User: A threonine sits on one of this target's helices, just past a loop carrying two phenylalanines. The protein is a SiaC family regulatory phosphoprotein domain-containing protein from Bacteroidota, and the binder is a nanobody.

Target: MEDLFYEATHSTPGIALNSSTGTIELYGRSIPENAMNVYKPVLNWLDKYSVQPKETTTLNFKIEFFNTSSSKFILQILKKLEELHRQNFEVKVNWFYNDEDILDLAEDYKELVKIPFAFHEAVLK

Starting nanobody: EVQLVESGGGTVQPGGSLRLSCEVSGTIRLVILRGWDRQAPGKQRELVATIEVFSRTNYADSVKGRFAISRDKDKNTVYLEMNNLKPEDTAVYYCDVVRIGGDFVEDVRSWGQGTQVTVSS

How should I read the results?

Model: All structures and binding effects here are computed, not measured. Numbering runs sequentially along each chain, without an antibody scheme. Every edit is in the binder, and each mutant is compared with the working design, the best so far. The starting nanobody has no reliable pose, so its contacts are unknown.

User: Is p.Ser55Asn/p.Phe104Tyr, in CDR2 and CDR3, an improvement?

Model: No, it's predicted to be on par. Both edits are conservative, the pose stays uncertain, and neither is kept.

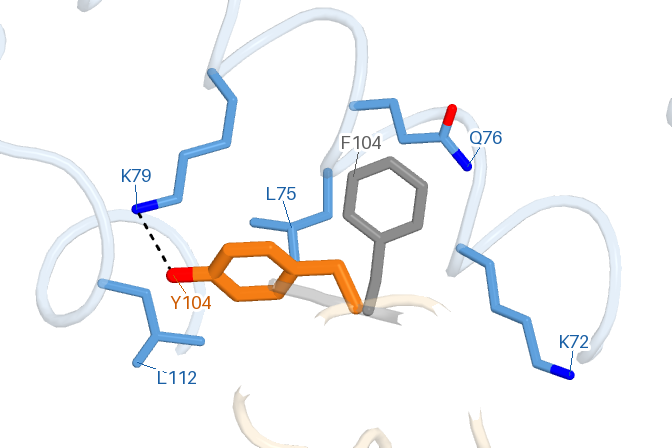
The p.Phe104Tyr edit near target Lys72, Leu75 and Gln76, with old side chains gray, new ones orange and target residues blue. Only one of the repeated predictions is pictured each time, with dashes for its possible hydrogen bonds; only those that persist from model to model count as bonds in the text.

User: Would p.Arg29Phe/p.Leu30Phe/p.Val31Met in CDR1 change binding?

Model: Yes, it's expected to weaken. The loop loses a charge and gains hydrophobic bulk, but there are no dependable contacts to explain the loss.

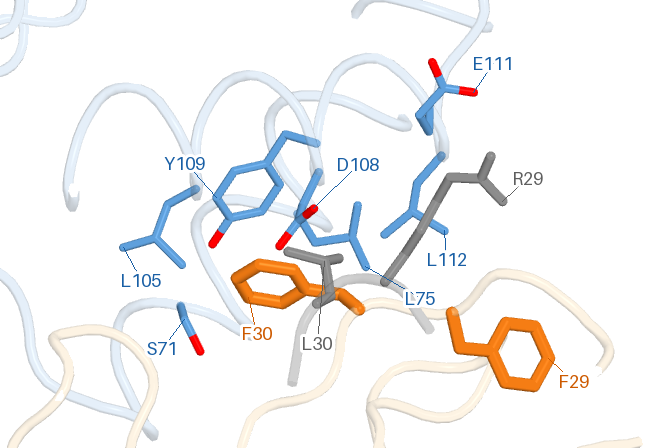
The p.Arg29Phe/p.Leu30Phe edits with target Asp108, Tyr109, Glu111 and Leu112.

User: Is the effect of p.Leu30Ile/p.Val53Lys/p.Phe54Asp on affinity positive, negative or null?

Model: Negative, as modelled, again without a settled pose. Replacing two hydrophobic CDR2 residues with charged ones may be costly, though CDR1 changes too.

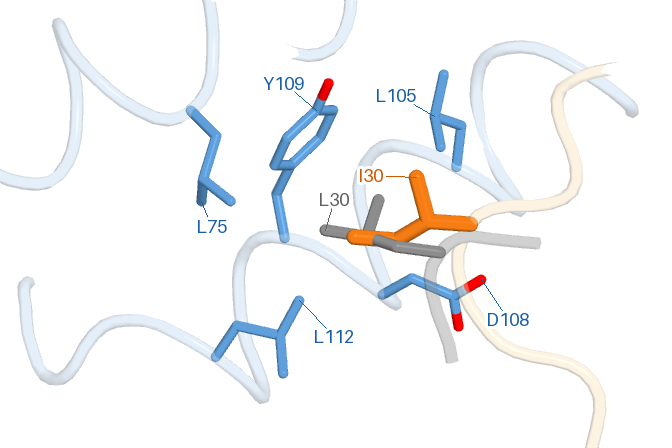
The p.Leu30Ile edit with target Leu105, Tyr109 and Leu112.

User: Does p.Arg29Tyr/p.Leu30Pro improve on the working design?

Model: No, it's a predicted step backward. Proline restricts the backbone and removes an amide hydrogen, which might disturb CDR1, but no trustworthy pose confirms that.

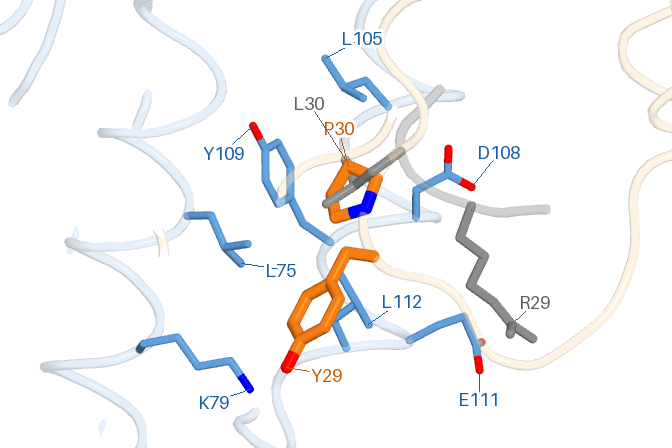
The p.Arg29Tyr/p.Leu30Pro edits with target Asp108, Glu111 and Leu112.

User: Would p.Glu52Thr/p.Gly102Asp bind any differently?

Model: Yes, more weakly in the prediction. CDR2 loses an acid and CDR3 gains one, and with placement unresolved I can't say which matters.

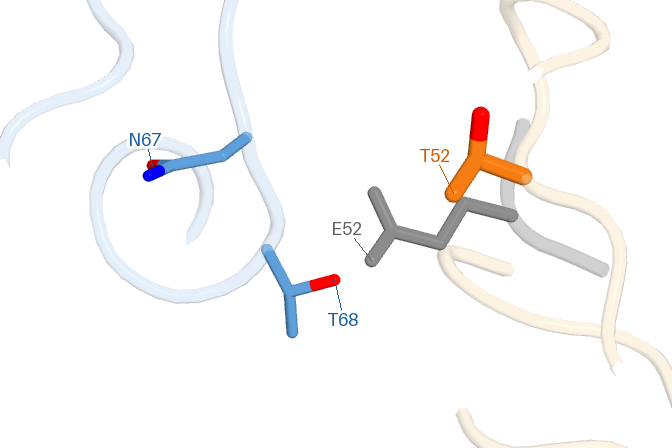
The p.Glu52Thr edit with target Asn67 and Thr68.

User: What effect does p.Arg29Gln/p.Leu30Asn have on affinity?

Model: The computed effect is negative. Neutral amides replace a positive charge and a hydrophobic side chain, and their contacts remain unknown.

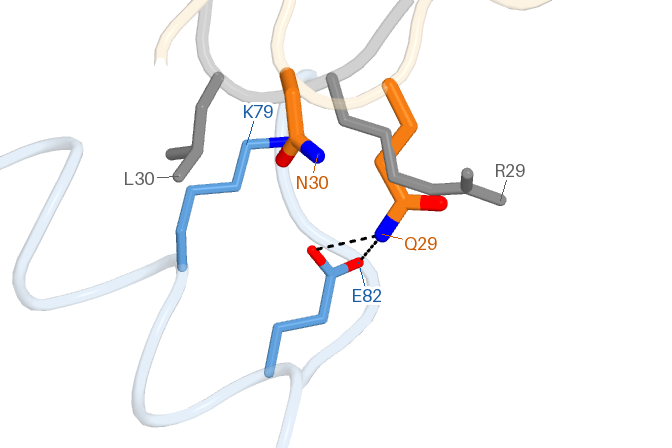
The p.Arg29Gln/p.Leu30Asn edits near target Lys79 and Glu82, with the old binder laid onto the new pose.

User: Is p.Ile32Asn/p.Glu52Leu an improvement?

Model: No, it's modelled as a setback. CDR1 becomes more polar and CDR2 less so, with no firm pose to show why that hurts.

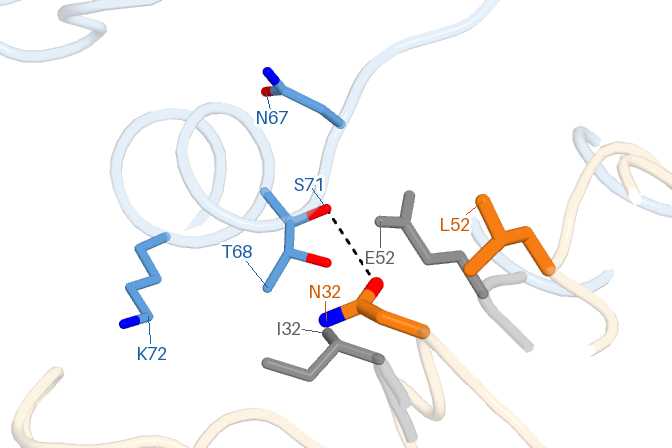
The p.Ile32Asn/p.Glu52Leu edits with target Asn67, Thr68 and Ser71.

User: Would p.Leu30Phe/p.Phe54Gly alter binding?

Model: Yes, weaker binding is expected, and the pose is still uncertain. Every mutant replacing the binder's Leu30 has lost ground so far, though always with other edits alongside.

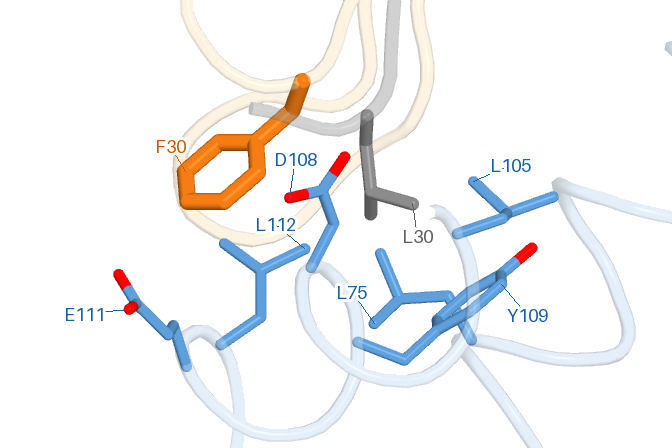
The p.Leu30Phe edit with target Leu105, Tyr109 and Leu112.

User: Is p.Ile100Leu/p.Gly102Ala in CDR3 positive, negative or null?

Model: Null, by prediction. Shifting a branch and adding a methyl group doesn't settle the pose, so the working design stays as it is.

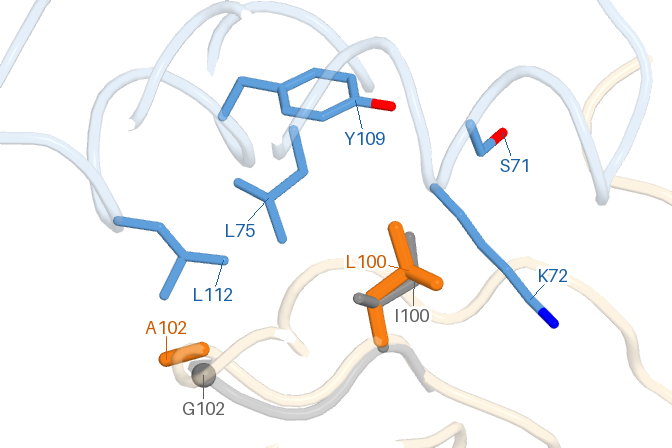
The p.Ile100Leu/p.Gly102Ala edits with target Lys72, Leu75 and Leu112.

User: Does p.Arg29Lys/p.Phe54Tyr/p.Ser55Asn do better than the working design?

Model: No, it's computed to be about level and isn't kept. The pose remains unclear, but preserving the charge, ring and polarity may explain the tolerance.

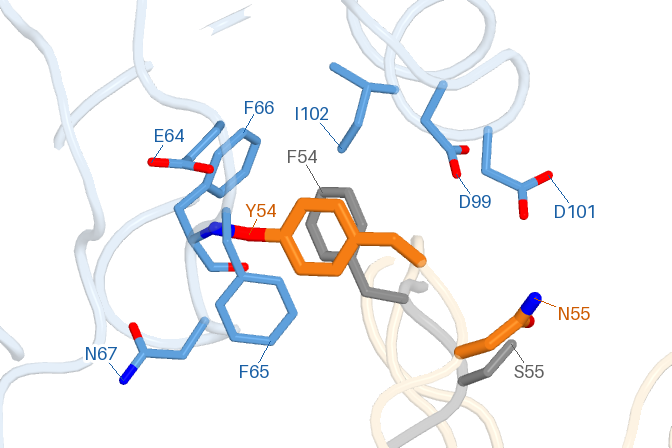
The p.Phe54Tyr/p.Ser55Asn edits with target Phe65, Phe66 and Asp101.

User: Would p.Arg29Asn/p.Ile32Ser make a difference?

Model: Yes, predicted binding weakens, with no reliable placement. Each mutant that removes the positive charge at binder position 29 has fared worse, although none tests that alone.

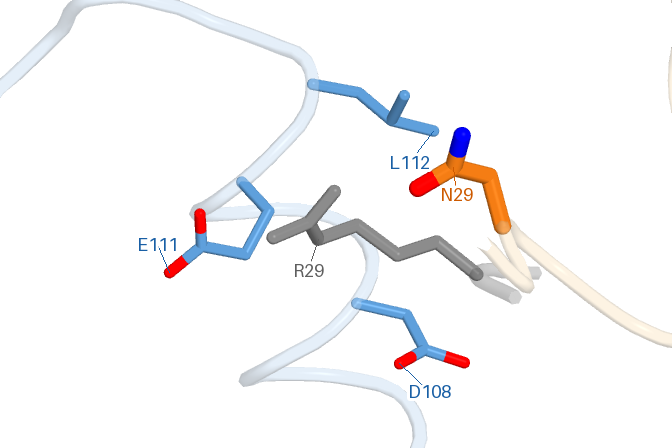
The p.Arg29Asn edit with target Asp108, Glu111 and Leu112.

User: Which way does p.Val53Ala/p.Phe54Leu/p.Asp103Glu move affinity?

Model: The predicted effect is strongly positive, and this becomes the working design. A credible pose appears. Binder Leu54 nestles among target Phe65, Phe66, Asp101, Ile102 and Leu105, while binder Ala53 rests against that same Leu105. In CDR3, Glu103 only grazes target Lys79.

Smaller hydrophobic side chains probably let CDR2 seat in this largely nonpolar patch, but the three edits share the credit.

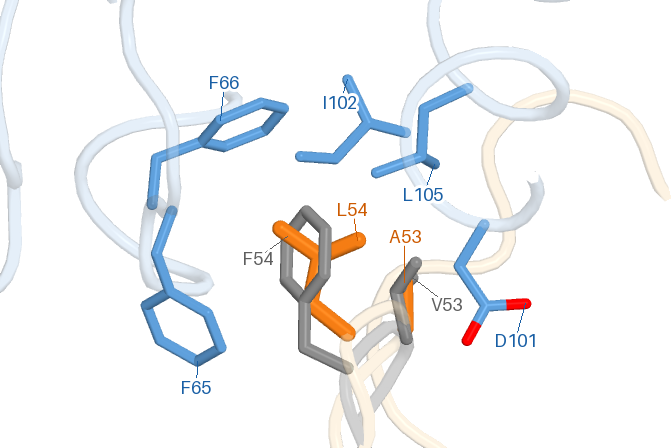
The p.Val53Ala/p.Phe54Leu edits with target Phe65, Phe66, Ile102 and Leu105.

User: In p.Ile32Arg/p.Leu33Arg, the old isoleucine lies against target Thr68 and hydrogen-bonds to it through the backbone, while the leucine just brushes it. Is this an improvement?

Model: No, it's a large predicted step backward, and the pose is no longer dependable. Two long, charged side chains may be hard to accommodate so close to that threonine.

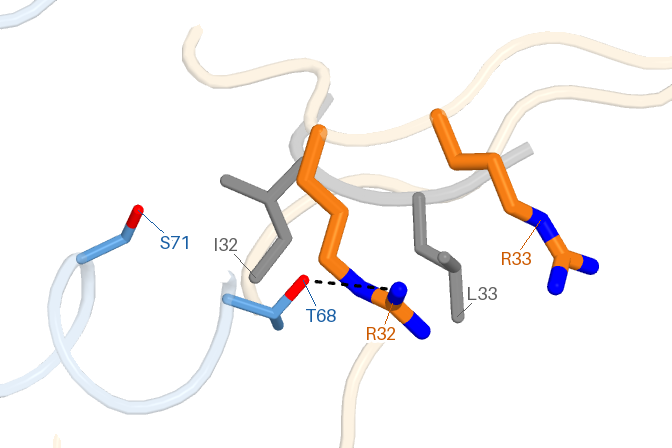
The p.Ile32Arg/p.Leu33Arg edits with target Thr68 and Ser71.

User: Take p.Ile100Leu/p.Gly102Ala on this working design. The isoleucine contacts target Ser71, Lys72 and Leu75, and the glycine skims target Lys79. Would binding differ?

Model: Yes, it's expected to be stronger, and both edits are carried forward. Binder Leu100 keeps the same three neighbours. Binder Ala102 makes a backbone hydrogen bond to target Lys79 and leans on target Leu112.

The extra methyl plausibly fills a small gap, though neither edit is isolated. This pair made no difference earlier, so its benefit seems to depend on the rest of the binder being seated.

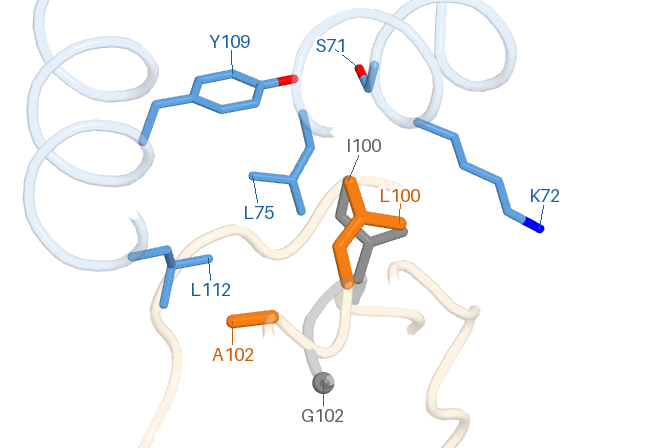
The p.Ile100Leu/p.Gly102Ala edits with target Ser71, Lys72, Leu75 and Leu112.

User: Consider p.Leu30Val/p.Ala53Tyr/p.Leu100Ile. The first leucine touches target Asp108, Tyr109 and Leu112, with a backbone hydrogen bond to that aspartate. The alanine meets target Leu105, and the second leucine meets target Ser71, Lys72 and Leu75. Positive, negative or null?

Model: Strongly negative in the prediction, and the pose becomes unreliable. Isoleucine at binder position 100 was compatible with a pose before, so the other edits are likelier causes. Valine may fall short of the target helix, and tyrosine may crowd the space alanine occupied.

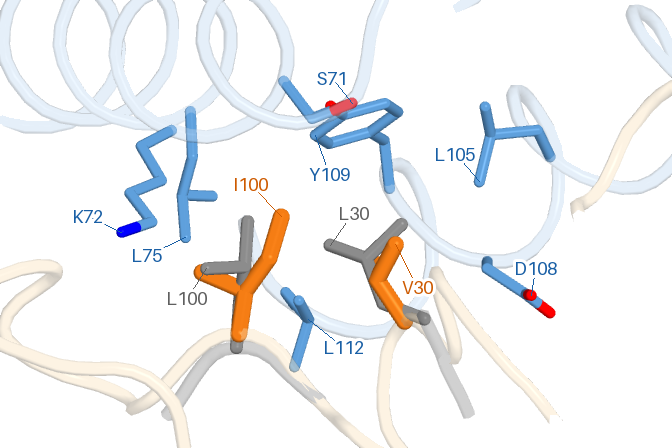
The p.Leu30Val/p.Leu100Ile edits with target Leu75, Asp108, Tyr109 and Leu112.

User: With p.Arg29Lys/p.Asp107Glu, the old arginine lies along target Glu111 and the old aspartate has only slight contact with target Lys72. Is this an improvement?

Model: Yes, a predicted improvement, and it becomes the working design. Binder Lys29 touches both Asp108 and Glu111 on the target and forms salt bridges with each. Binder Glu107 still only skims target Lys72.

Lysine's compact charged tip probably suits the two acids, although the edits aren't separated. The same lysine brought no evident gain in the earlier mutant that lacked a clear pose.

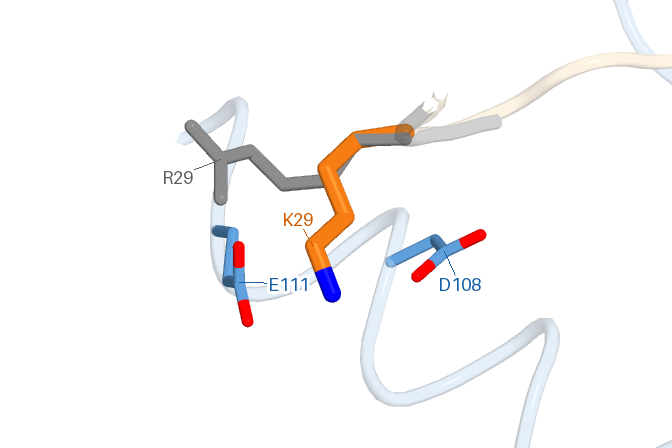
The p.Arg29Lys edit with target Asp108 and Glu111.

User: In p.Leu33Gln/p.Glu52Ser, the leucine grazes target Thr68. The glutamate sits against target Asn67 and Thr68, hydrogen-bonding to the threonine's side chain and backbone. Would binding change?

Model: Yes, it's modelled as weaker, so these edits are dropped. Both new residues make only glancing contact with target Thr68. The glutamate's hydrogen bonds disappear, as does the backbone bond from binder Ile32 to that threonine. Serine is probably too short to replace glutamate, and its loss may loosen the neighbouring loop.

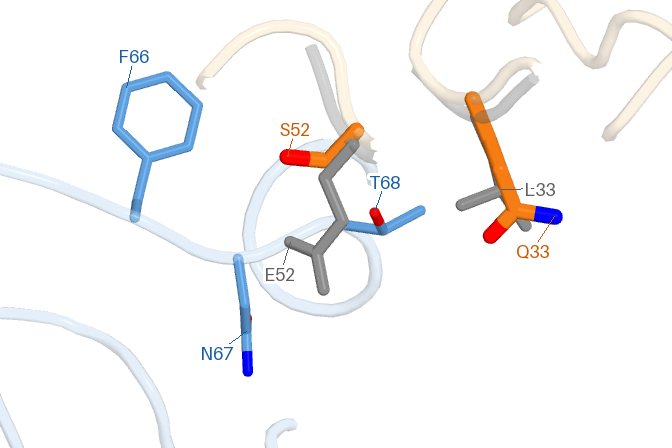
The p.Leu33Gln/p.Glu52Ser edits with target Phe66, Asn67 and Thr68.

User: What about p.Leu54Ile/p.Leu100Phe/p.Gly101Pro? The first leucine contacts target Phe65, Phe66, Asp101, Ile102 and Leu105, the second contacts target Ser71, Lys72 and Leu75, and the glycine brushes that Leu75. What is the effect on affinity?

Model: The computed effect is strongly negative, and the working design stands. Binder Ile54 reaches only the target's two phenylalanines. Binder Phe100 keeps its predecessor's neighbours, but Pro101 beside it makes no lasting contact. Binder Ala102 comes away from target Leu112, and binder Val105 from target Lys72. A new hydrogen bond from binder Ser55 to target Asp101 doesn't compensate.

Isoleucine branches closer to the backbone and may fill the patch poorly, while proline or the larger ring may distort CDR3.

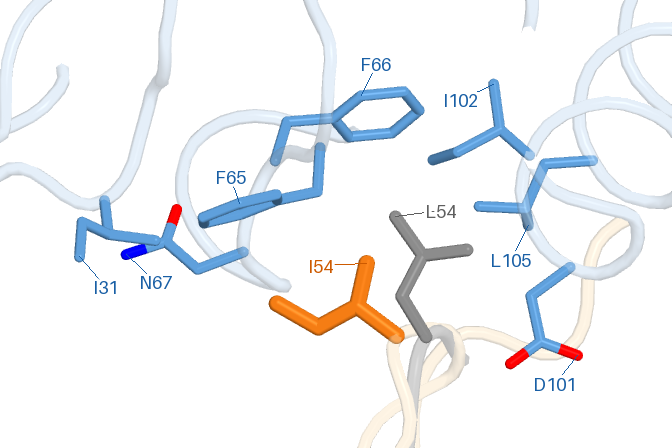
The p.Leu54Ile edit with target Phe65, Phe66, Ile102 and Leu105.

User: Which design comes out best overall?

Model: The one carrying p.Arg29Lys/p.Val53Ala/p.Phe54Leu/p.Ile100Leu/p.Gly102Ala/p.Asp103Glu/p.Asp107Glu. It is predicted to bind far better than the starting nanobody, with a confidently modelled interface.

Its sequence: EVQLVESGGGTVQPGGSLRLSCEVSGTIKLVILRGWDRQAPGKQRELVATIEALSRTNYADSVKGRFAISRDKDKNTVYLEMNNLKPEDTAVYYCDVVRLGAEFVEEVRSWGQGTQVTVSS

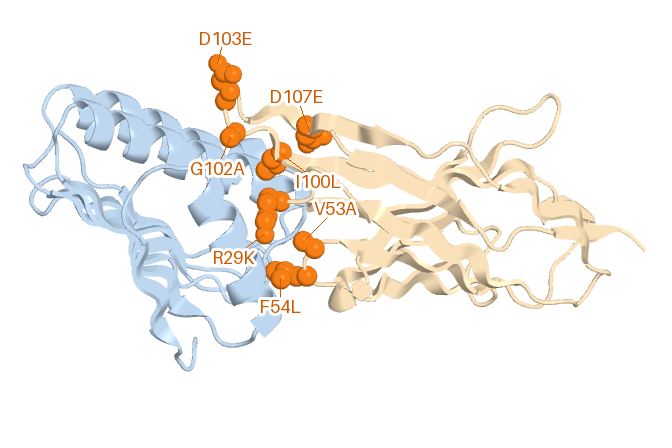
The whole final complex, with the target pale blue, the binder pale orange and side chains that differ from the start as orange spheres.

User: So what does this target want from a binder?

Model: The predictions favor modest hydrophobic side chains flanked by well-placed polar ones. In CDR2, that means leucine at 54 for the target patch of Phe65, Phe66, Ile102 and Leu105, with a small alanine at 53. Binder Glu52 and the backbone of binder Ile32 hydrogen-bond to target Thr68, and binder Arg56 lies against target Phe65.

In CDR1, they favor leucine at 30 against target Tyr109 and Leu112, and lysine at 29 for target Asp108 and Glu111. The binder's framework Lys73 pairs with two more target acids, Asp101 and Asp104. In CDR3, Leu100 and Val105 cover the target helix around Lys72 and Leu75, while Ala102 reaches target Lys79 and Leu112.

Since the edits came in groups, the cautions are inferences. On the binder, the predictions disfavor replacing Leu30 or Glu52, removing the charge at 29, arginines at 32 and 33, a bulky ring at 53, isoleucine at 54, and phenylalanine with proline at 100 and 101.